# Shaping a nanobody against a nucleotide pyrophosphohydrolase

A loop tryptophan marks this site on the nucleotide pyrophosphohydrolase of Reticulibacter mediterranei, where a hydrophobic patch adjoins helices rich in acidic residues.

Target: MEVSEMILMTRRVTRLFDKLVDEWQPSVMVTELVGEVGTLADSIMIREGHRPPRKSNDTIDLEDDVVDVLFMLIRIADHYDIDLEQAYKNMILETHEKLERRLHDRTVSKNGTSWQSS

Starting nanobody: QVQLQESGGGLEQAGDSLRLSCAASGLTDNDRYMGWFRQAPGKEREFVAYISEDGGSTYYTNSVKGRFTISRDNAKNTVYLQMNSLKPEDTAVYYCARVKNVWRGRLPEDVHYWGQGTQVTVSS

Co-folded model of the target and the binder:
């Protein structure tokens, strides 16, 4: 599934939801995102043994928890006309390049002198 | 084994206040939200309010914002709905609800546990 397809499917669902329930304001979107992150955090704490489990179906809940957070992020990005795919691609490519350069500089500095220019 | 018991319903006049309570027991699930739905005669059950387990997040349907306040007492596993400035259109059976998430849990089909309901009647 392409990211653009995921966004279009999300729009279709949210438009139906807004017709059947109240339209969301940005402040509601943010508070719901915080709530979904809290749910995800609790599920991870249980999975990792930092909290006792309450139910035996934790694997299914974790998948829903991750997807609910992703859904809320897609809604926020769509509301503000953020090109989520391009923004993510730019961030990850730039970060990868910086990490490769930093690793190279460490290798050169380990073998070279303090006078090496950037 | 999760059980939800509402109380506090009654007959009120427009402009009055009423406080509903929902006591929860047998909490053996991972749900993080409790709140309220209501069902007026001849209408579908609709979302009213939710509160998170830690009390830090609250959610309201637009028609009750500024008039209703949801709160909780975790020592008693009890959620409250303070209903101020009551209107005749608030007349409904109010149901306590327990859900995993707020977004989908505003649809009745995604509510995991229901109370039996308490009647609120508001006369003009």

All structures and binding outcomes here are computed, not measured. Numbering is sequential along each chain, not by an antibody scheme. Each trial alters the nanobody and is compared with the incumbent, the best design so far.

## Trial 1

What follows from R32H + Y59R + K100H + W103V?

Prediction: a large loss, with no reliable pose. In the incumbent, CDR3's Trp103 lies against target Phe17, Trp24 and Phe71, and Lys100 pairs with target Asp61 and Asp65. Less bulk and charge may hurt, but no substitution is isolated.

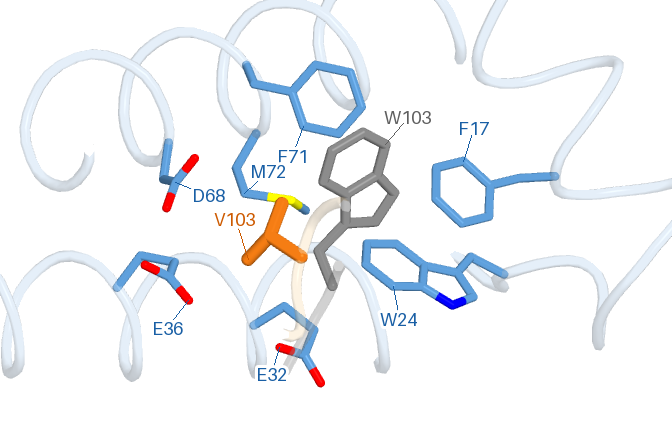
W103V near target Phe17, Trp24 and Phe71, with the old side chain gray, the new orange and target residues blue. The close-ups each come from a single predicted structure, whose polar contacts are dashed; a bond that most other predictions lack is treated as absent in the text.

## Trial 2

How does D29S + W103F fare?

Prediction: binding is reduced. CDR1's Asp29 only grazed target Arg54, whereas Trp103 covered the aromatic patch. Phenylalanine is smaller, but without a dependable pose the cause stays open.

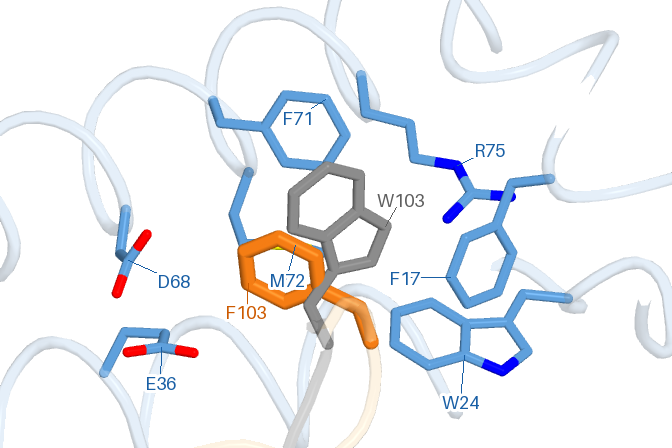
W103F beside target Phe17, Trp24 and Phe71.

## Trial 3

What about D29G + Y33W + R98G + R106K?

Prediction: weaker binding, and an uncertain pose. CDR1's Tyr33 hydrogen-bonded to the target's Gly35 backbone, and CDR3's Arg106 paired with target Glu32. Any relief from removing Arg98, near the like-charged target Arg54, apparently falls short.

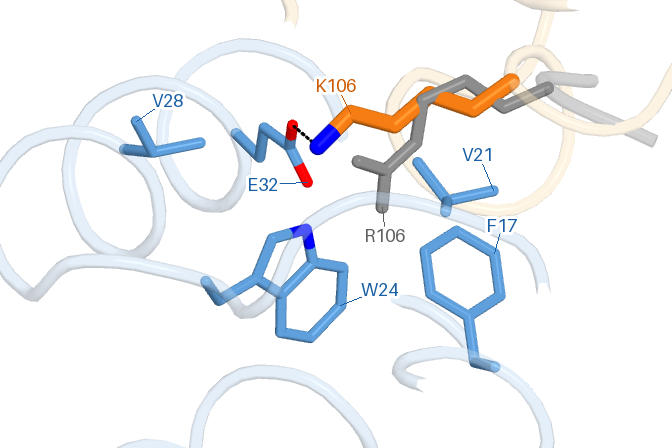
R106K near target Phe17, Trp24 and Glu32.

## Trial 4

What does N30R + R106L do?

Prediction: binding is improved, making this the incumbent. CDR1's Asn30 merely rested on target Arg54. Arginine reaches further, forming a salt bridge with target Asp65 and hydrogen bonds to Ser43 and the Thr39 backbone.

Leu106 gives up the salt bridge to target Glu32 but escapes nearby Arg75, and settles against hydrophobic Phe17 and Leu20. The pose shifts, and the binder's Arg32 takes over the pairing with Glu32. Both substitutions plausibly contribute.

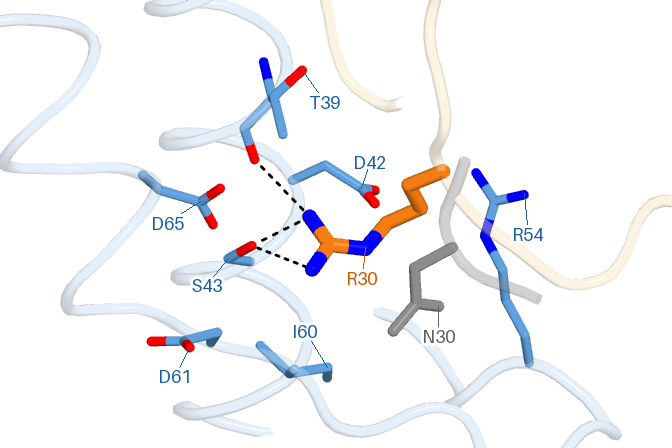
N30R among target Thr39, Ser43, Arg54 and Asp65.

## Trial 5

Does Y59V + Y113H alter binding?

Prediction: binding is essentially unchanged, and the incumbent stays. CDR2's Tyr59 touched target Trp24 and Val28 and hydrogen-bonded to Glu32. Valine meets target Val21 instead, perhaps compensating. CDR3 position 113 makes no lasting contact either way.

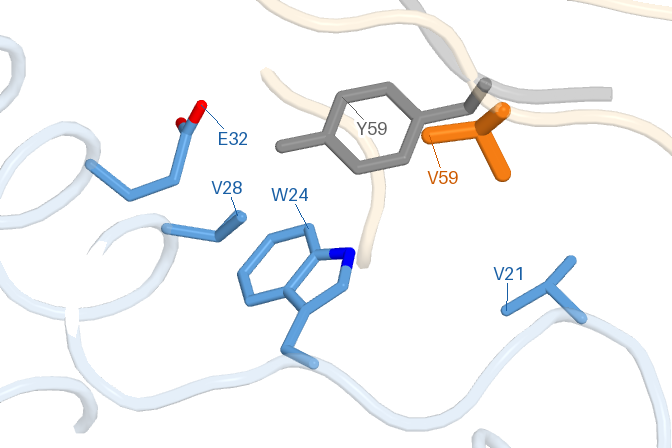
Y59V near target Val21, Trp24, Val28 and Glu32.

## Trial 6

What comes of R30G + R104P?

Prediction: binding is greatly reduced, with no trustworthy pose. The salt bridges from Arg30 to target Asp65, and from CDR3's Arg104 to target Asp64 and Asp68, become impossible. Proline may also distort the loop.

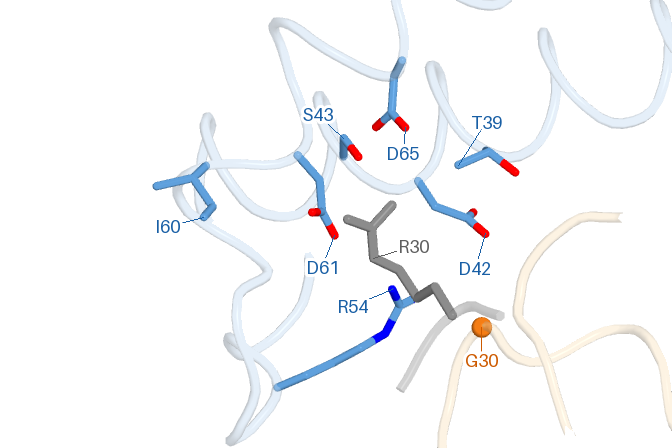
R30G beside target Thr39, Ser43 and Asp65.

## Trial 7

How does L27E + D29S + Y33R + Y59P compare?

Prediction: a large loss, and the pose is unresolved. Tyr33 and Tyr59 each hydrogen-bonded to target Glu32. Arginine might suit that acid, but proline cannot donate such a bond and may disturb CDR2. The causes cannot be separated.

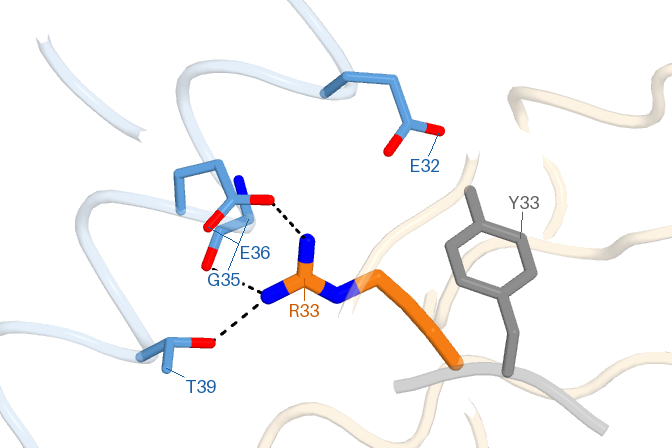
Y33R near target Glu32 and Glu36.

## Trial 8

What happens with R30K + Y33W + L106F + Y113V?

Prediction: the variant binds much more weakly. Trp33 and Phe106 keep their predecessors' contacts. Lys30, however, loses the bonds to target Thr39, Ser43 and Asp65 and sits near positive Arg51. Arginine's longer, forked side chain may matter beyond its charge.

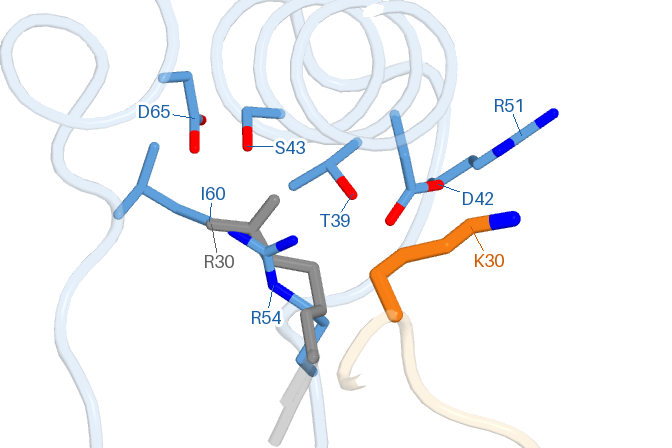
R30K among target Thr39, Asp42, Arg51 and Asp65.

## Trial 9

What is the effect of D29G + K100N?

Prediction: binding is reduced. Lys100 paired with target Glu36, Asp65 and Asp68, while neutral asparagine only hydrogen-bonds to Thr39, a likely cost in so acidic a spot. Position 29 also loses its backbone bond to target Arg54.

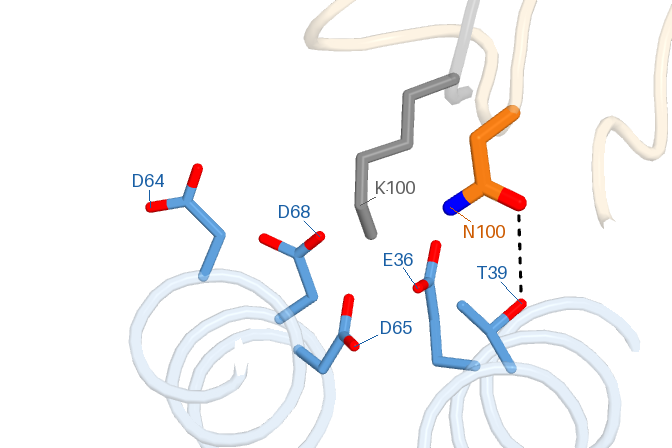
K100N near target Glu36, Thr39, Asp65 and Asp68.

## Trial 10

Where does W103F + L106W lead?

Prediction: a loss. Phe103 lacks the ring NH that bonded to target Asp68, and it leaves Phe17 and Trp24. Trp106 adds contact with target Val21, but the binder's Phe47 loses it, suggesting crowding.

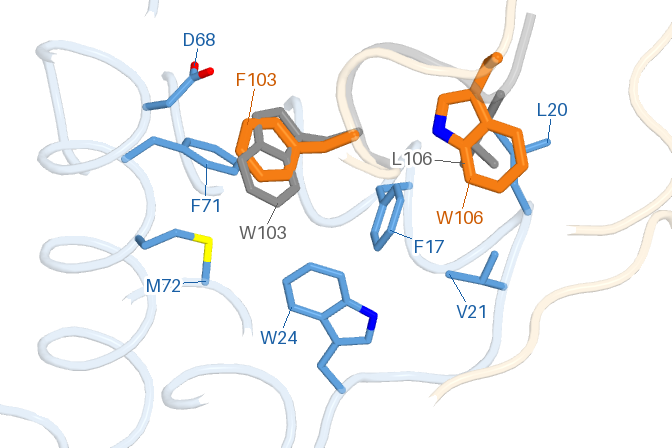
W103F + L106W around target Phe17, Leu20, Val21 and Phe71.

## Trial 11

How does Y33M + Y59W + N101D + R104I perform?

Prediction: far weaker binding, without a credible pose. CDR3's Asn101 hydrogen-bonded to target Glu36 and Asp68, which would probably repel aspartate. Isoleucine cannot keep Arg104's salt bridges, and both tyrosine hydroxyls facing target Glu32 disappear.

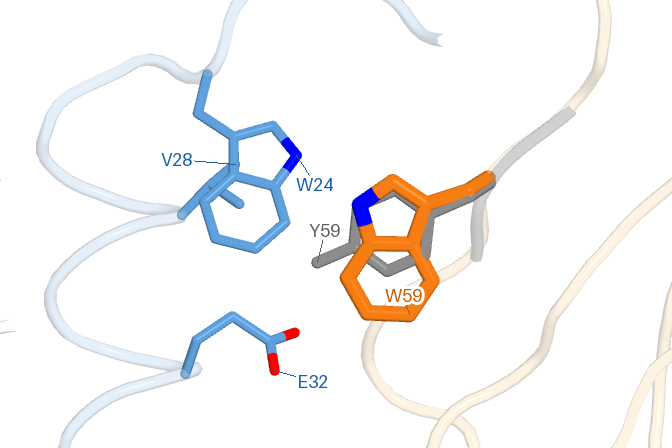
Y59W, laid onto the incumbent's pose, near target Trp24, Val28 and Glu32.

## Trial 12

And R30D + R32N + K100N + R104T?

Prediction: a large loss, with no settled pose. Every replaced residue formed salt bridges with the target's acids. Removing those positive charges and adding a negative one probably destroys the electrostatic match.

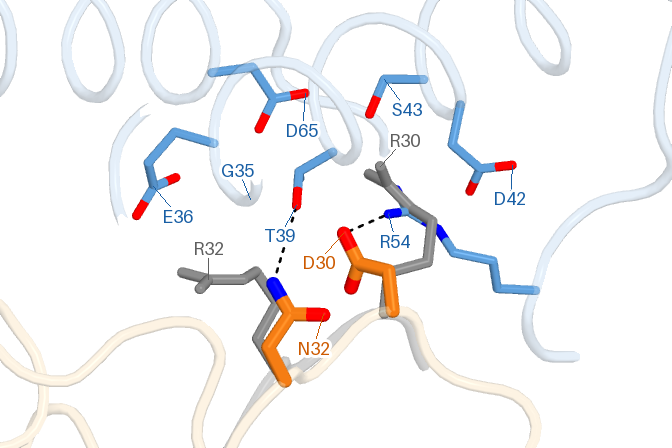
R30D + R32N near target Glu36, Asp42 and Asp65.

## Trial 13

What does D29S + L107V bring?

Prediction: a gain, and the incumbent now carries both. Ser29 drops the backbone bond to target Arg54 and brushes Asp58, where shedding negative charge might help. CDR3 position 107 has no stable contact before or after. The contacts explain little, and D29S has also appeared in predicted losses.

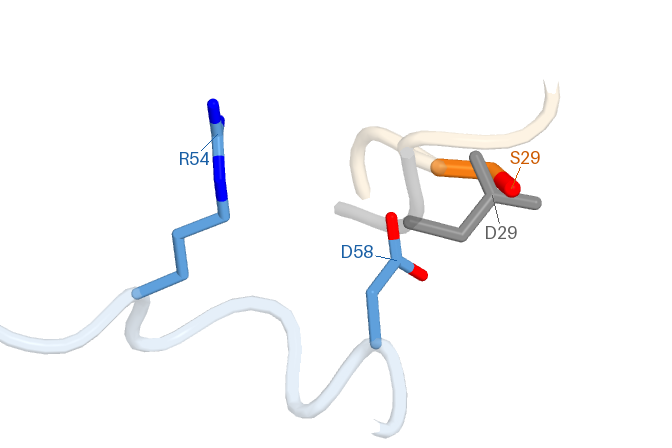
D29S beside target Arg54 and Asp58.

## Trial 14

What results from D31L + W103F?

Prediction: binding is reduced. In CDR1, Asp31 made no regular contact and leucine just skims target Asp58. Phe103 keeps target Phe17 and Phe71 but loses the Asp68 bond, while Arg30 loses a salt bridge to target Asp42. Either substitution could be responsible.

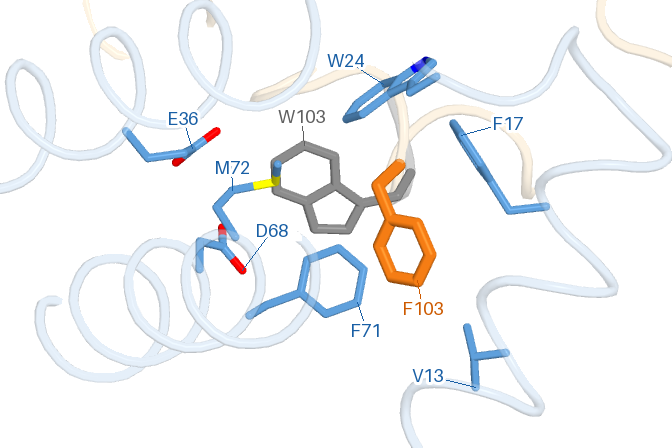
W103F near target Val13, Phe17, Asp68 and Phe71.

## Trial 15

How does L27Y + R32A turn out?

Prediction: the variant binds more weakly. CDR1's Arg32 paired with target Glu32 and Glu36, beyond alanine's reach, which is the likelier cause. Tyr27 also trades leucine's contact with target Ser56 for a glancing one with Arg54.

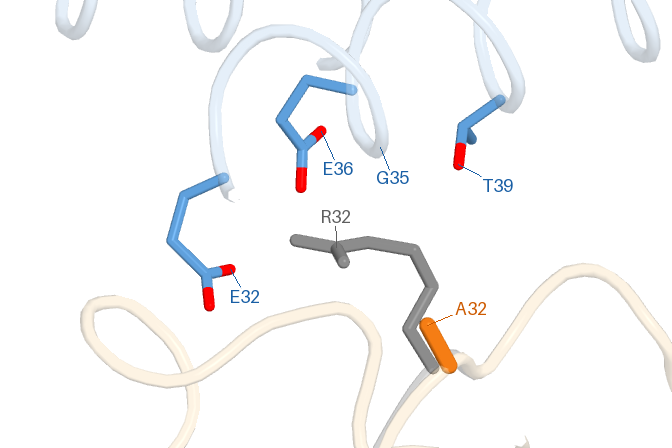
R32A near target Glu32, Gly35 and Glu36.

## Trial 16

What of L27G + R32L + S57T + L106R?

Prediction: binding is greatly reduced. Leu32 still touches target Gly35 but cannot pair with the glutamates. Arg106 keeps target Leu20 while losing Phe17 and Val21. Gly27 loses contact, and CDR2 position 57 remains marginal. Charge seems misplaced, withdrawn from acids and added beside hydrophobic residues.

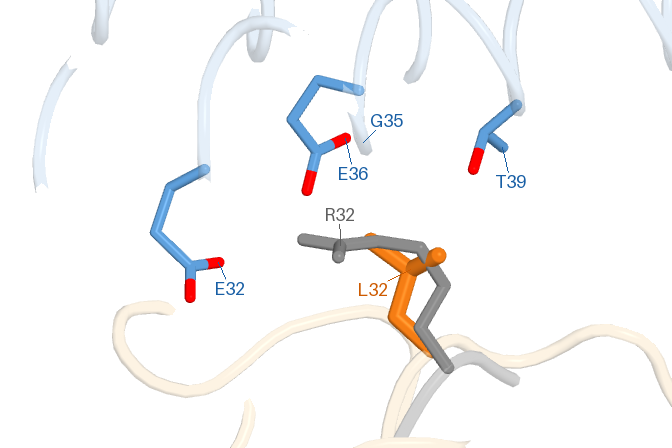
R32L near target Glu32, Gly35 and Glu36.

## Trial 17

What follows from M34T + W103F + L106I + D110G?

Prediction: the variant binds more tightly and becomes the incumbent. Phe103 retains only target Phe17 and Phe71, and Ile106 lies against Phe17 and Leu20. Thr34 in CDR1 and Gly110 in CDR3, like their predecessors, make no sustained contact, though they might reshape the loops. The contacts do not explain the gain, and W103F's earlier results suggest it depends on context.

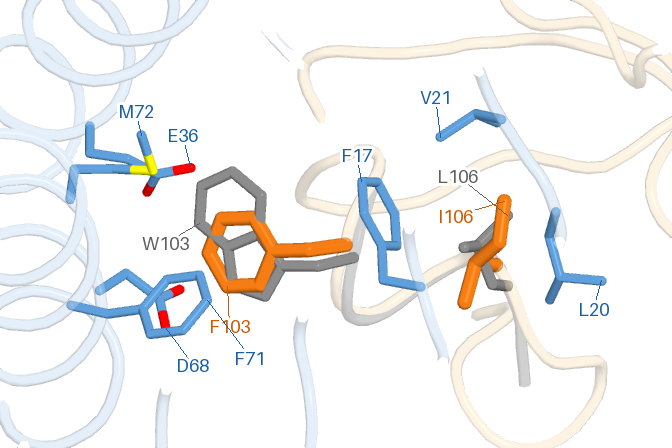
W103F + L106I against target Phe17, Leu20 and Phe71.

## Trial 18

How does Y33F + Y59G fare?

Prediction: a loss. Phe33 still rests on target Glu32 but has no hydroxyl to bond with it. Gly59 loses that bond too, along with contact to target Trp24 and Val28. Since valine was tolerated at 59, tyrosine itself seems dispensable there, though some side chain may be useful.

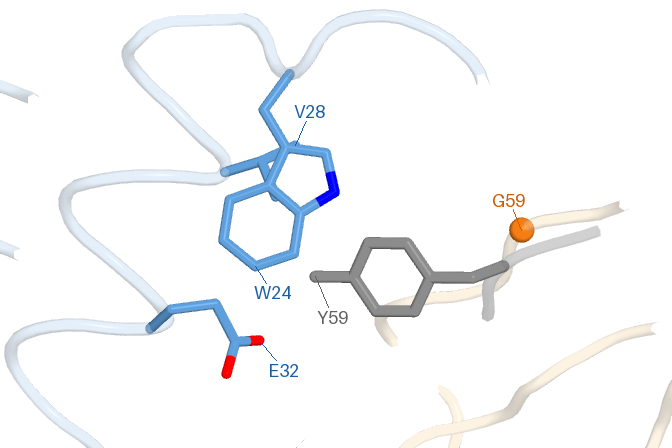
Y59G near target Trp24, Val28 and Glu32.

## What this target wants

The best design comes from trial 17 and carries D29S + N30R + M34T + W103F + R106I + L107V + D110G. It is predicted to bind far more tightly than the start, with a confidently modelled interface.

Final nanobody: QVQLQESGGGLEQAGDSLRLSCAASGLTSRDRYTGWFRQAPGKEREFVAYISEDGGSTYYTNSVKGRFTISRDNAKNTVYLQMNSLKPEDTAVYYCARVKNVFRGIVPEGVHYWGQGTQVTVSS

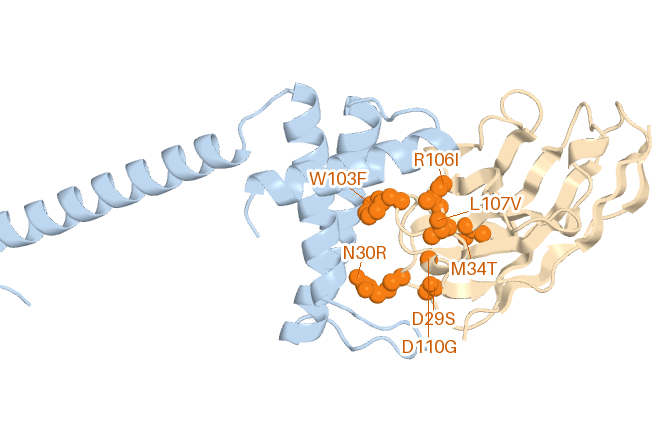
The final complex, with the target pale blue, the binder pale orange and side chains that differ from the start as orange spheres.

The predictions favor positive side chains facing the target's acids. Binder Arg30 meets Asp42 and Asp65, Arg32 meets Glu32 and Glu36, Lys100 meets Glu36, Asp65 and Asp68, and Arg104 meets Asp64 and Asp68. Hydrogen-bond donors at binder positions 33 and 101, tyrosine and asparagine, complete this polar face.

For the target's hydrophobic patch, they favor Val102 against Phe17 and Trp24, an aromatic residue at 103 against Phe17 and Phe71, and leucine or isoleucine at 106 against Phe17 and Leu20. Binder position 59 accepts tyrosine or valine.

Although these substitutions were all tried in combination, the predictions argue against neutralizing or reversing the positive charges, lysine at 30, aspartate at 101, glycine or proline at 59, and charged or aromatic residues at 106.